The binder covers a patch of helix, neighboring loops and a little strand on a PUB domain-containing protein from Fomitopsidaceae. This surface mixes hydrophobic and polar side chains with several positively charged lysines.

Target sequence: MSQIPPQPDHSEIAAAIERRVQAEREKAQADAALKAQREFEQLRDKRQEFRRLIDPGILRPNARELAIEALITLKTLAENILAHPGEDKYKRFKPTNTKIKKVLVDPKGTLEYAVAMGFRPEVVDFQPYYIFSDRLKGDLEIGLAIIHETLERELAKQERAERIRREAKEAELEAKEKVSLPLPTAATH

Starting nanobody (VHH): EVQLVESGGGLVQPGGSLRLSCAASGFTFSDYAMAWFRQAPGKEREFVAESGEGGQVKYGASVVGRFTMSRDDSKNTVYLQMNSLRAEDTAVYYCAARNVFYDSDDYDYWGQGTLVTVSS

This is the structural model for those sequences.
């Protein structure tokens, strides 16, 4: 006596399909979450790289005025590239240019920051250049953002220091005015 | 918004003098070389003079000795003093600005121009 195995009915097939669809959906969500975590970690690491290039690399080893001028120049280079994406003239500079040499080559750490933002050294007609690679636009944007936060922080520190100096000087002047006032008529007593 | 506004053009007799001004706004003036160009009817635009941020001035051969360019960073303004004017100096005169950071002869900004006519 032979038995024929039961065939799955339509509701069993439909349930199996739903489980497969749900498993594929859950895998896609897990893959997206892993990708997002990797992207967050890469962005965090890149930001920290740029912060190390600014604070100990540029701000500490240079005179403050020169470091700020260099950061403003790096900011200008990056902003012009982003504002003029089809214009090659903004994507290159000569390290021998007098202004560039003074603010980006001679100071410590400044040329390294440009390289981190996507500039690469090249030799054209026996002349040195730094040329921005469009593939590195993401690095340029991150490096620019860190320059912005650094300049805002440094301006705020300068304004606080100036306010404290002004308030201390006003208090000193008020104290000198009180000491200089004539004594009440105690000598007539 | 960047603006370059020329002024001081007009009609002048041969041998006379005229002073052009160009007022600049919308950019950090000390980062730019400022220049004068001119274009006579039917001719290509001609370089007249350029003043860099350090005060050095280069002149075109046709105007050297007769024109003097100066720059006032406190007013964001450049001037062109034109002496011993001749009929061939008749042109529209343009102010231009070039960022000194870049290795390019291209000027980033141009004014609309001011007409100088040298005629008896």
């Amino acid at each position: 006596m032979s038995q024929i195995p039961p065939q799955p009915d339509h509701s069993e097939i439909a349930a199996a399909i739903e489980r497969r669809v749900q498993a594929e959906r859950e895998k896609a969500q897990a893959d997206a979450a892993l990708k997002a975590q990797r992207e967050f970690e890469q962005l965090r690491d890149k930001r920290q790289e740029f912060r190390r290039l600014i604070d100990p690399g540029i701000l500490r080893p240079n005179a403050r005025e020169l470091a700020i001028e260099a950061l403003i120049t790096l900011k200008t280079l990056a902003e012009n590239i982003l504002a003029h994406p089809g214009e090659d003239k903004y994507k290159r500079f000569k390290p021998t240019n007098t202004k560039i040499k003074k603010v980006l080559v001679d100071p410590k750490g400044t040329l390294e920051y440009a390289v981190a933002m996507g500039f690469r050294p090249e030799v054209v007609d026996f002349q040195p250049y730094y040329i921005f690679s469009d593939r590195l636009k993401g690095d340029l944007e991150i490096g620019l953002a860190i320059i912005h936060e650094t300049l805002e922080r440094e301006l705020a520190k300068q304004e606080r220091a100036e306010r404290i100096r002004r308030e201390a000087k006003e208090a000193e002047l008020e104290a000198k005015e009180k000491v200089s006032l004539p004594l009440p008529t105690a000598a007539t007593h | 918004e960047v603006q370059l506004v020329e002024s001081g053009g007009g009609l002048v007799q041969p041998g006379g003098s005229l002073r052009l001004s160009c007022a600049a706004s919308g950019f950090t003036f000390s980062d730019y070389a400022m220049a004068w160009f001119r274009q006579a009817p039917g001719k290509e635009r001609e370089f007249v003079a350029e003043s860099g941020e350090g005060g050095q001035v280069k002149y075109g051969a046709s105007v050297v000795g007769r024109f003097t360019m100066s720059r006032d960073d406190s007013k964001n303004t450049v001037y062109l003093q034109m002496n011993s004017l001749r009929a061939e100096d008749t042109a529209v005169y343009y102010c231009a600005a070039r960022n000194v950071f870049y290795d390019s002869d291209d000027y980033d900004y141009w004014g609309q121009g001011t007409l100088v006519t040298v005629s008896s």

Residues are numbered sequentially along each chain, without an antibody numbering scheme. All structures and binding changes here are computed by a model, not measured.

The nanobody makes most of its starting contacts through its CDR3 loop, including Phe101, Tyr102, Asp103 and Asp108, while Asp31 reaches in from CDR1. Each variant carries two replacements in the binder and is compared with the parent, the best design so far.

## Variant 1

Does Asp31Gly + Asp103Trp show enhanced affinity over the parent?

Prediction: No, diminished. In the parent, Asp31 forms a salt bridge with target Lys99, while Asp103 forms one with target Lys94 and hydrogen bonds to target Tyr129. Neither new residue carries a negative charge, a plausible cost beside lysines. The model cannot place this variant reliably, and the parent stays.

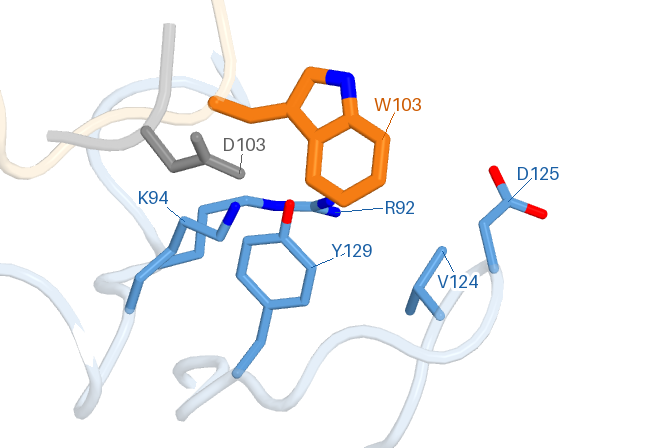
Asp103Trp near target Lys94 and Tyr129, with the old side chain gray, the new one orange and target residues blue. Here and below, any dashes link polar atoms that lie close in one sampled model; the discussion ignores those that don't recur across predictions.

## Variant 2

What does Phe101Leu + Asp108Glu do to target engagement?

Prediction: Probably stronger engagement. Phe101 lies against target Thr73, Thr76, Leu77, Lys99 and Ile100; the smaller leucine keeps only the threonines and Lys99. Glu108 gives up the aspartate's bonds to target Lys89 and Tyr90. Elsewhere, the backbone of binder Ser30 gains a hydrogen bond to target Lys99, though binder Glu53 approaches the like-charged target Glu69. These contacts do not readily explain the gain. This variant becomes the parent.

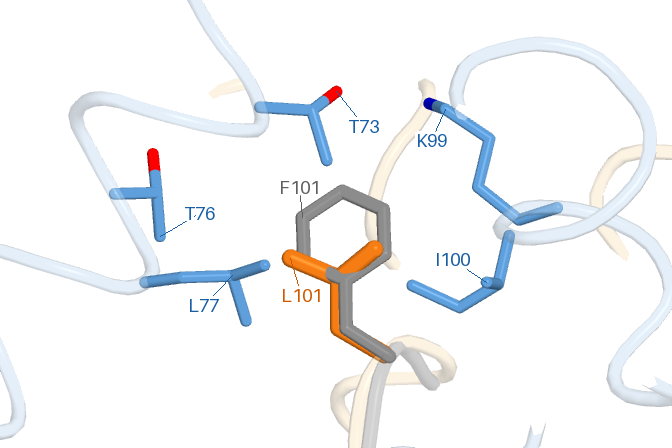
Phe101Leu among target Thr73, Thr76, Leu77, Lys99 and Ile100.

## Variant 3

Asp103Ser + Tyr107Thr binds better than the parent: agree or disagree?

Prediction: Disagree; it binds worse. Ser103 still touches target Lys94 but loses the salt bridge and the hydrogen bond to target Tyr129, perhaps because it is short and uncharged. Binder Ser30 also loses its hydrogen bond. Position 107 makes no consistent contact either way, though an indirect effect is possible. The parent stays.

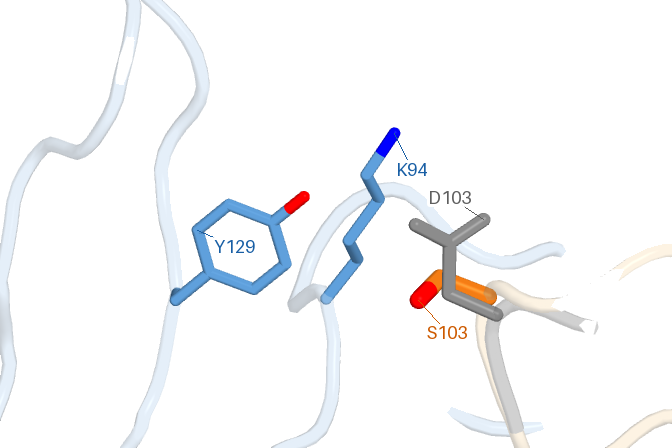
Asp103Ser beside target Lys94 and Tyr129.

## Variant 4

Does Glu53Arg + Tyr102Phe improve affinity?

Prediction: No, it is greatly diminished. Tyr102 rests against target Leu77 and Tyr90 and hydrogen bonds to target Asn80; phenylalanine keeps the ring but lacks the hydroxyl. In CDR2, arginine would relieve the repulsion from target Glu69 but put a positive charge where Glu53 pairs with target Lys102. Either change could matter. No dependable binding arrangement emerges, and the parent stays.

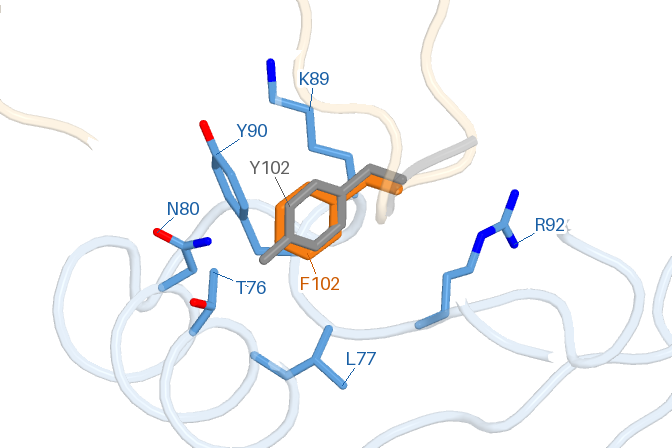
Tyr102Phe near target Leu77, Asn80 and Tyr90.

## Variant 5

How does Gln56Ala + Leu101Ile affect engagement?

Prediction: Probably stronger engagement. Ile101 trades target Thr76 for the hydrophobic Leu77 and Ile100, which should suit its branched hydrocarbon side chain. Binder Ser104 and Asp106 settle against target Lys89, with Asp106 forming a salt bridge. Binder Glu53 moves away from target Glu69, and binder Ser30 loses its hydrogen bond. Position 56 in CDR2 has no steady contact, but its share cannot be separated. Both replacements carry forward.

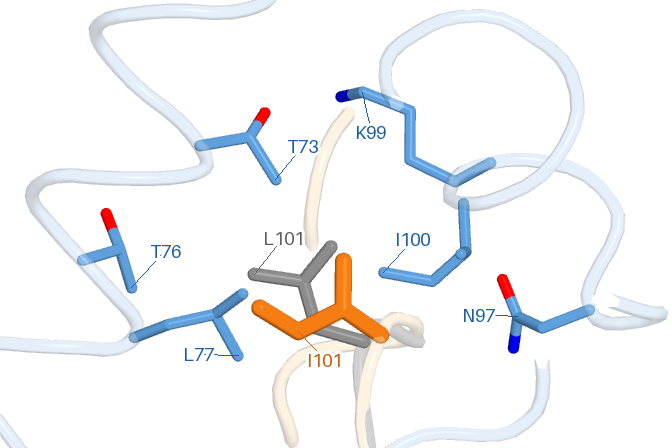
Leu101Ile among target Thr73, Leu77, Lys99 and Ile100.

## Variant 6

Ile101Arg + Tyr102Leu is the better binder: agree or disagree?

Prediction: Disagree; it binds far worse. Arginine would bring a positive charge to a partly hydrophobic site beside target Lys99. Leucine has neither the ring nor the hydroxyl that Tyr102 presents to target Tyr90 and Asn80. Both look like poor matches, though the model finds no reliable fit to inspect. The parent stays.

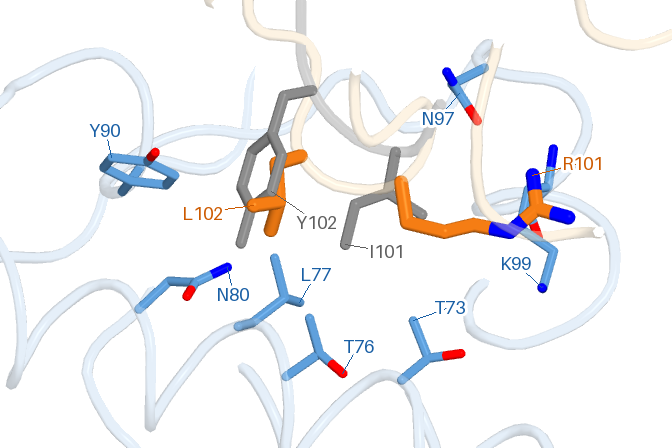
Ile101Arg + Tyr102Leu laid onto the parent's pose, near target Leu77, Asn80, Tyr90 and Lys99.

## Variant 7

Is affinity enhanced by Asp31Asn + Asp103Glu?

Prediction: No, comparable. Asn31 loses the salt bridge to target Lys99 and only grazes the surface. The longer Glu103 remains against target Lys94 but exchanges that salt bridge and the hydrogen bond to target Tyr129 for a hydrogen bond to target Asn97. Binder Ile101 gains target Thr76, while a few other CDR3 contacts lapse. Neither salt bridge appears indispensable here. The parent stays.

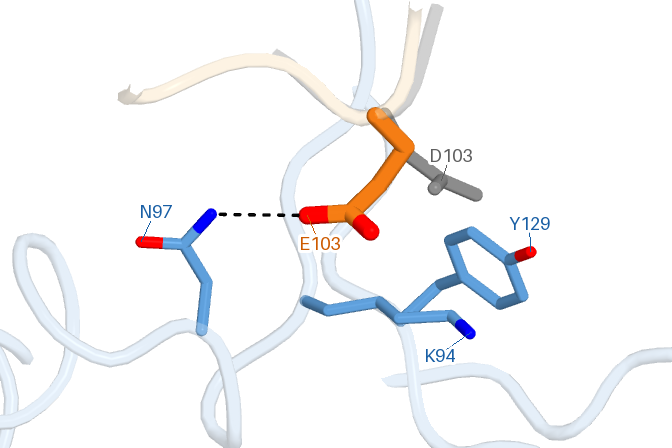
Asp103Glu beside target Lys94, Asn97 and Tyr129.

## Variant 8

What happens to engagement with Ile101Leu + Asp103Ala?

Prediction: Probably much weaker engagement. Leu101 loses touch with target Leu77. Ala103 nestles against target Arg92, Phe93, Lys94 and Tyr129, with a backbone hydrogen bond to Arg92, but cannot make the aspartate's side-chain bonds. Binder Asp106 lets go of target Lys89, while binder Glu53 gains contact with target Lys99. The new contacts apparently cannot make up for the lost charge pairs. The parent stays.

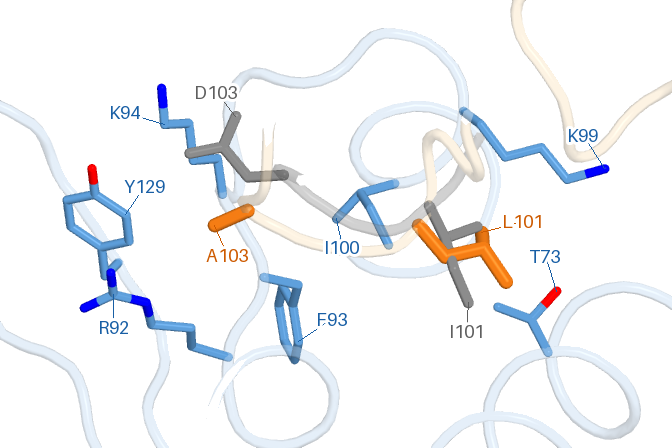
Ile101Leu + Asp103Ala near target Thr73, Arg92, Phe93, Lys94, Ile100 and Tyr129.

## Variant 9

Ile101Gly + Asp103Tyr outperforms the parent: agree or disagree?

Prediction: Disagree; it binds worse. The nanobody sits differently. Gly101, with no side chain to offer target Leu77 and Ile100, makes a backbone hydrogen bond to target Lys94. Tyr103 leaves Lys94 for target Asn80, Lys89 and Tyr90, the site binder Tyr102 occupies in the parent. This seems a poorer substitute for the original fit, and the parent stays.

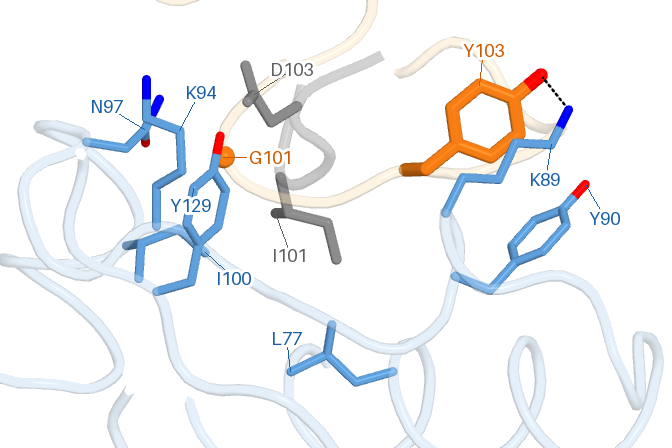
Ile101Gly + Asp103Tyr with target Leu77, Lys89, Tyr90 and Lys94.

## Variant 10

Does Tyr107Gln + Glu108Asp raise affinity?

Prediction: Yes, it is enhanced. Glu108 only brushes target Asn80 and Tyr90, whereas the shorter aspartate restores a salt bridge to target Lys89 and a hydrogen bond to Tyr90. Gln107 gains a light contact with that lysine, and binder Asp106 swaps its salt bridge there for a backbone hydrogen bond. Aspartate's reach may suit this spot, although variant 2 improves without it and Gln107 could contribute. This is the new parent.

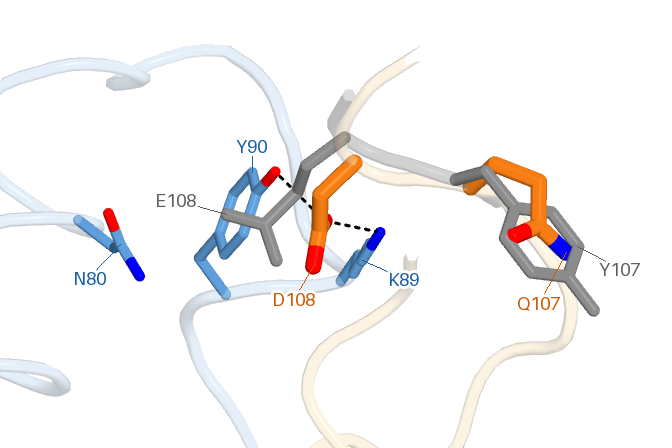
Tyr107Gln + Glu108Asp beside target Asn80, Lys89 and Tyr90.

## Variant 11

What is the consequence of Ile101Pro + Asp103Tyr for engagement?

Prediction: Probably much weaker engagement. Proline would constrain the CDR3 backbone where isoleucine reaches target Leu77 and Ile100. Tyrosine adds bulk and removes the charge facing target Lys94. Either could disturb the loop's fit, and the model settles on no convincing placement. The parent stays.

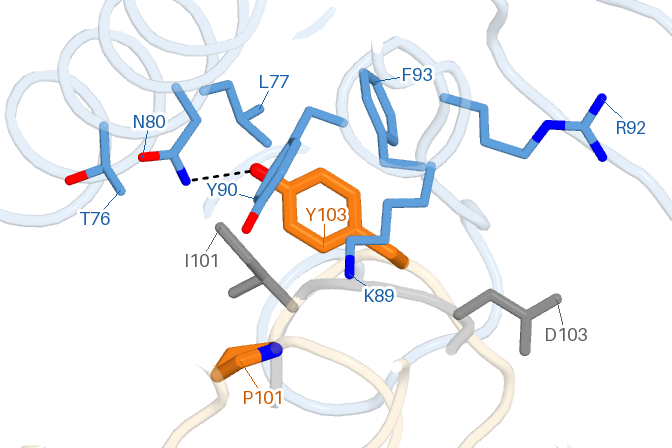
Ile101Pro + Asp103Tyr with target Leu77, Asn80, Lys89 and Tyr90.

## Variant 12

Ile101Leu + Tyr102Gly binds better: agree or disagree?

Prediction: Disagree; it binds far worse, with no reliable docking. Leucine preserves the hydrophobic character of position 101. Glycine, however, removes the whole side chain that spans target Leu77, Asn80, Lys89 and Tyr90. That looks like the larger disruption, though the two are not tested separately. The parent stays.

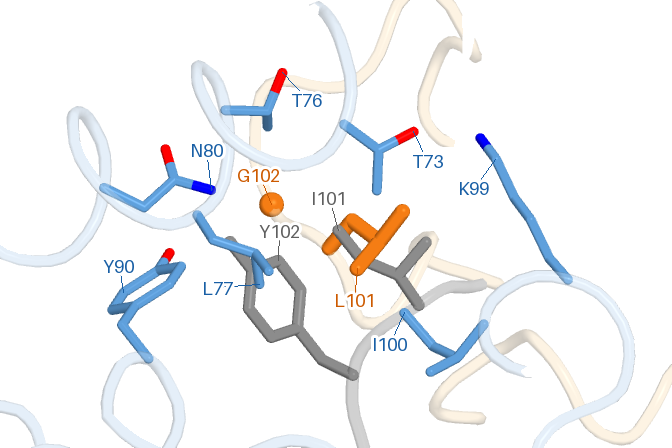
Ile101Leu + Tyr102Gly near target Thr73, Leu77, Asn80, Tyr90 and Ile100.

## Variant 13

Does Tyr102Ser + Asp108Tyr show enhanced affinity?

Prediction: No, greatly diminished. Serine keeps a hydroxyl but is probably too short to bridge target Leu77, Asn80 and Tyr90 as Tyr102 does. Tyrosine at 108 cannot reproduce the salt bridge to target Lys89. Both changes fall on the same corner of the interface, and the variant's position on the target becomes uncertain. The parent stays.

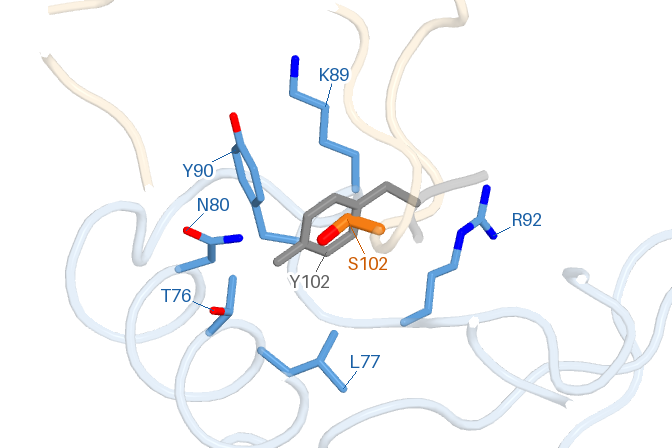
Tyr102Ser near target Leu77, Asn80, Lys89 and Tyr90.

## Variant 14

How does engagement respond to Tyr102Gln + Ser104Arg?

Prediction: Probably much weaker engagement. Glutamine could hydrogen bond to target Asn80 but has no aromatic face for target Leu77 and Tyr90. Ser104 lies against target Lys89, where a large, positive arginine may be repelled. Without a trustworthy modelled complex, both explanations are tentative. The parent stays.

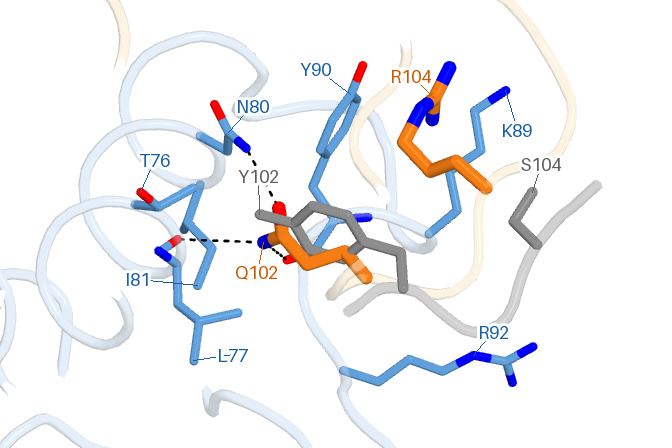
Tyr102Gln + Ser104Arg around target Leu77, Asn80, Lys89 and Tyr90.

## Variant 15

Ile101Asn + Tyr102Asp improves on the parent: agree or disagree?

Prediction: Disagree; it binds far worse and has no clear placement. Both original side chains cover target Leu77. Their smaller, polar replacements would offer less hydrophobic surface and be costly to pull out of water, even with target lysines nearby. The parent stays.

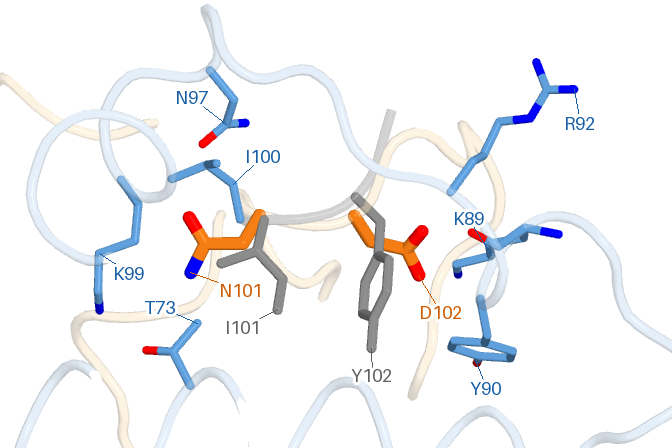
Ile101Asn + Tyr102Asp laid onto the parent's pose, near target Thr73, Lys89, Tyr90 and Ile100.

## Variant 16

Is affinity higher with Ile101Thr + Asp103Glu?

Prediction: No, much lower. Threonine keeps isoleucine's branching but offers target Leu77 and Ile100 a smaller, more polar surface. Glutamate keeps the charge facing target Lys94 but lengthens its reach. Variant 7 tolerates Glu103, which hints at the threonine or the combination, though the model gives no firm arrangement to check. The parent stays.

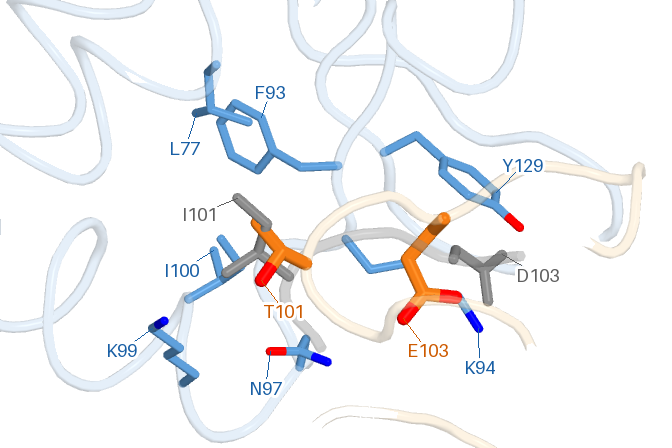
Ile101Thr + Asp103Glu near target Leu77, Lys94, Ile100 and Tyr129.

## Variant 17

What does Asn99Asp + Tyr102Gly do to engagement?

Prediction: Probably much weaker engagement. Binder Asn99 only skims target Thr76, and aspartate adds a charge with little change in shape. Glycine again vacates the space beside target Leu77, Asn80 and Tyr90. The model cannot seat the nanobody reliably, echoing variant 12, though the added charge may also matter. The parent stays.

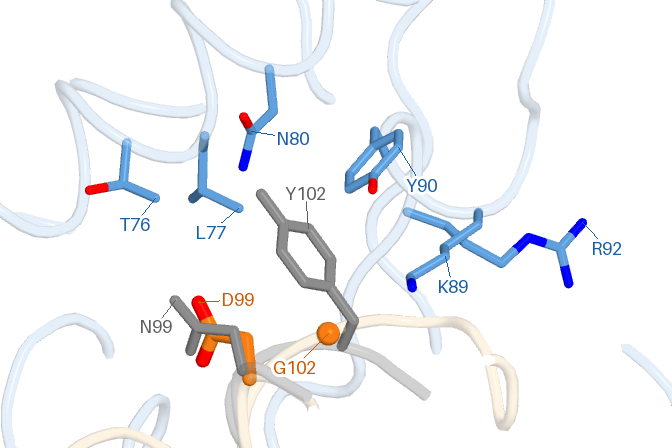
Asn99Asp + Tyr102Gly laid onto the parent's pose, near target Thr76, Leu77, Asn80 and Tyr90.

## Variant 18

Asp31Gln + Ile101Leu binds better than the parent: agree or disagree?

Prediction: Agree, it binds better. The longer, neutral Gln31 trades the salt bridge to target Lys99 for close contact and a hydrogen bond with target Thr76. Leu101 keeps all of isoleucine's partners and adds Thr76, while binder Val100 gains contact with target Lys99. Fuller coverage of this patch may outweigh the hydrogen bonds lost by binder Asp106 and Asp108. Both replacements carry forward.

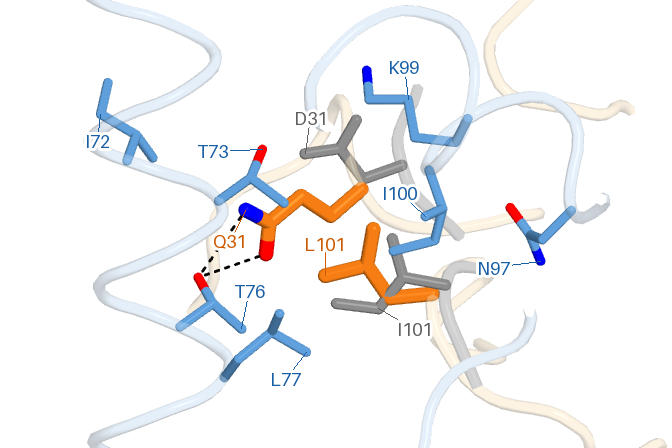
Asp31Gln + Ile101Leu among target Thr73, Thr76, Leu77, Lys99 and Ile100.

## What this target wants

Variant 18 is the best design overall. It differs from the start by Asp31Gln + Gln56Ala + Phe101Leu + Tyr107Gln, has a confidently modelled interface and is predicted to bind far better.

Final sequence: EVQLVESGGGLVQPGGSLRLSCAASGFTFSQYAMAWFRQAPGKEREFVAESGEGGAVKYGASVVGRFTMSRDDSKNTVYLQMNSLRAEDTAVYYCAARNVLYDSDDQDYWGQGTLVTVSS

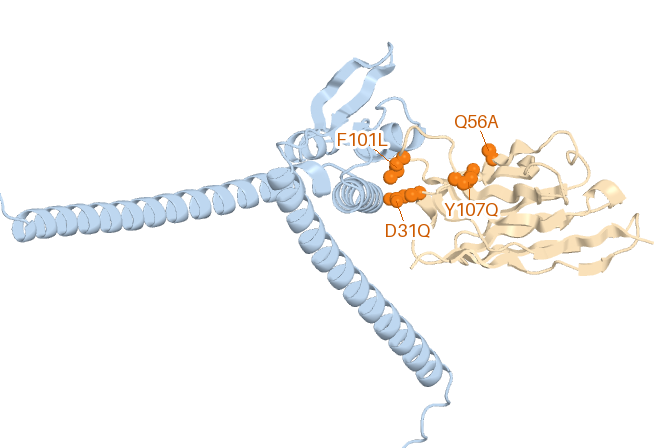
The final complex, with the target pale blue, the binder pale orange and side chains that differ from the start as orange spheres.

Since replacements always come in pairs, these preferences are inferences. The predictions favor an interface built on binder positions 101 to 103. Position 101 suits a medium-sized hydrophobic side chain against target Thr73, Leu77 and Ile100, with leucine and isoleucine each appearing in improved designs. Position 102 favors tyrosine, with a ring for target Leu77 and Tyr90 and a hydroxyl for target Asn80; every variant replacing it is predicted to bind far worse. Position 103 favors a negative charge near target Lys94, with aspartate in the best design and glutamate tolerated in one pairing.

Around this core, the predictions favor designs with glutamine at 31 reaching target Thr76, and serine at 104 and aspartate at 108 beside target Lys89. They argue against glycine, proline or polar residues at 101, uncharged residues at 103, and arginine beside the target's lysines.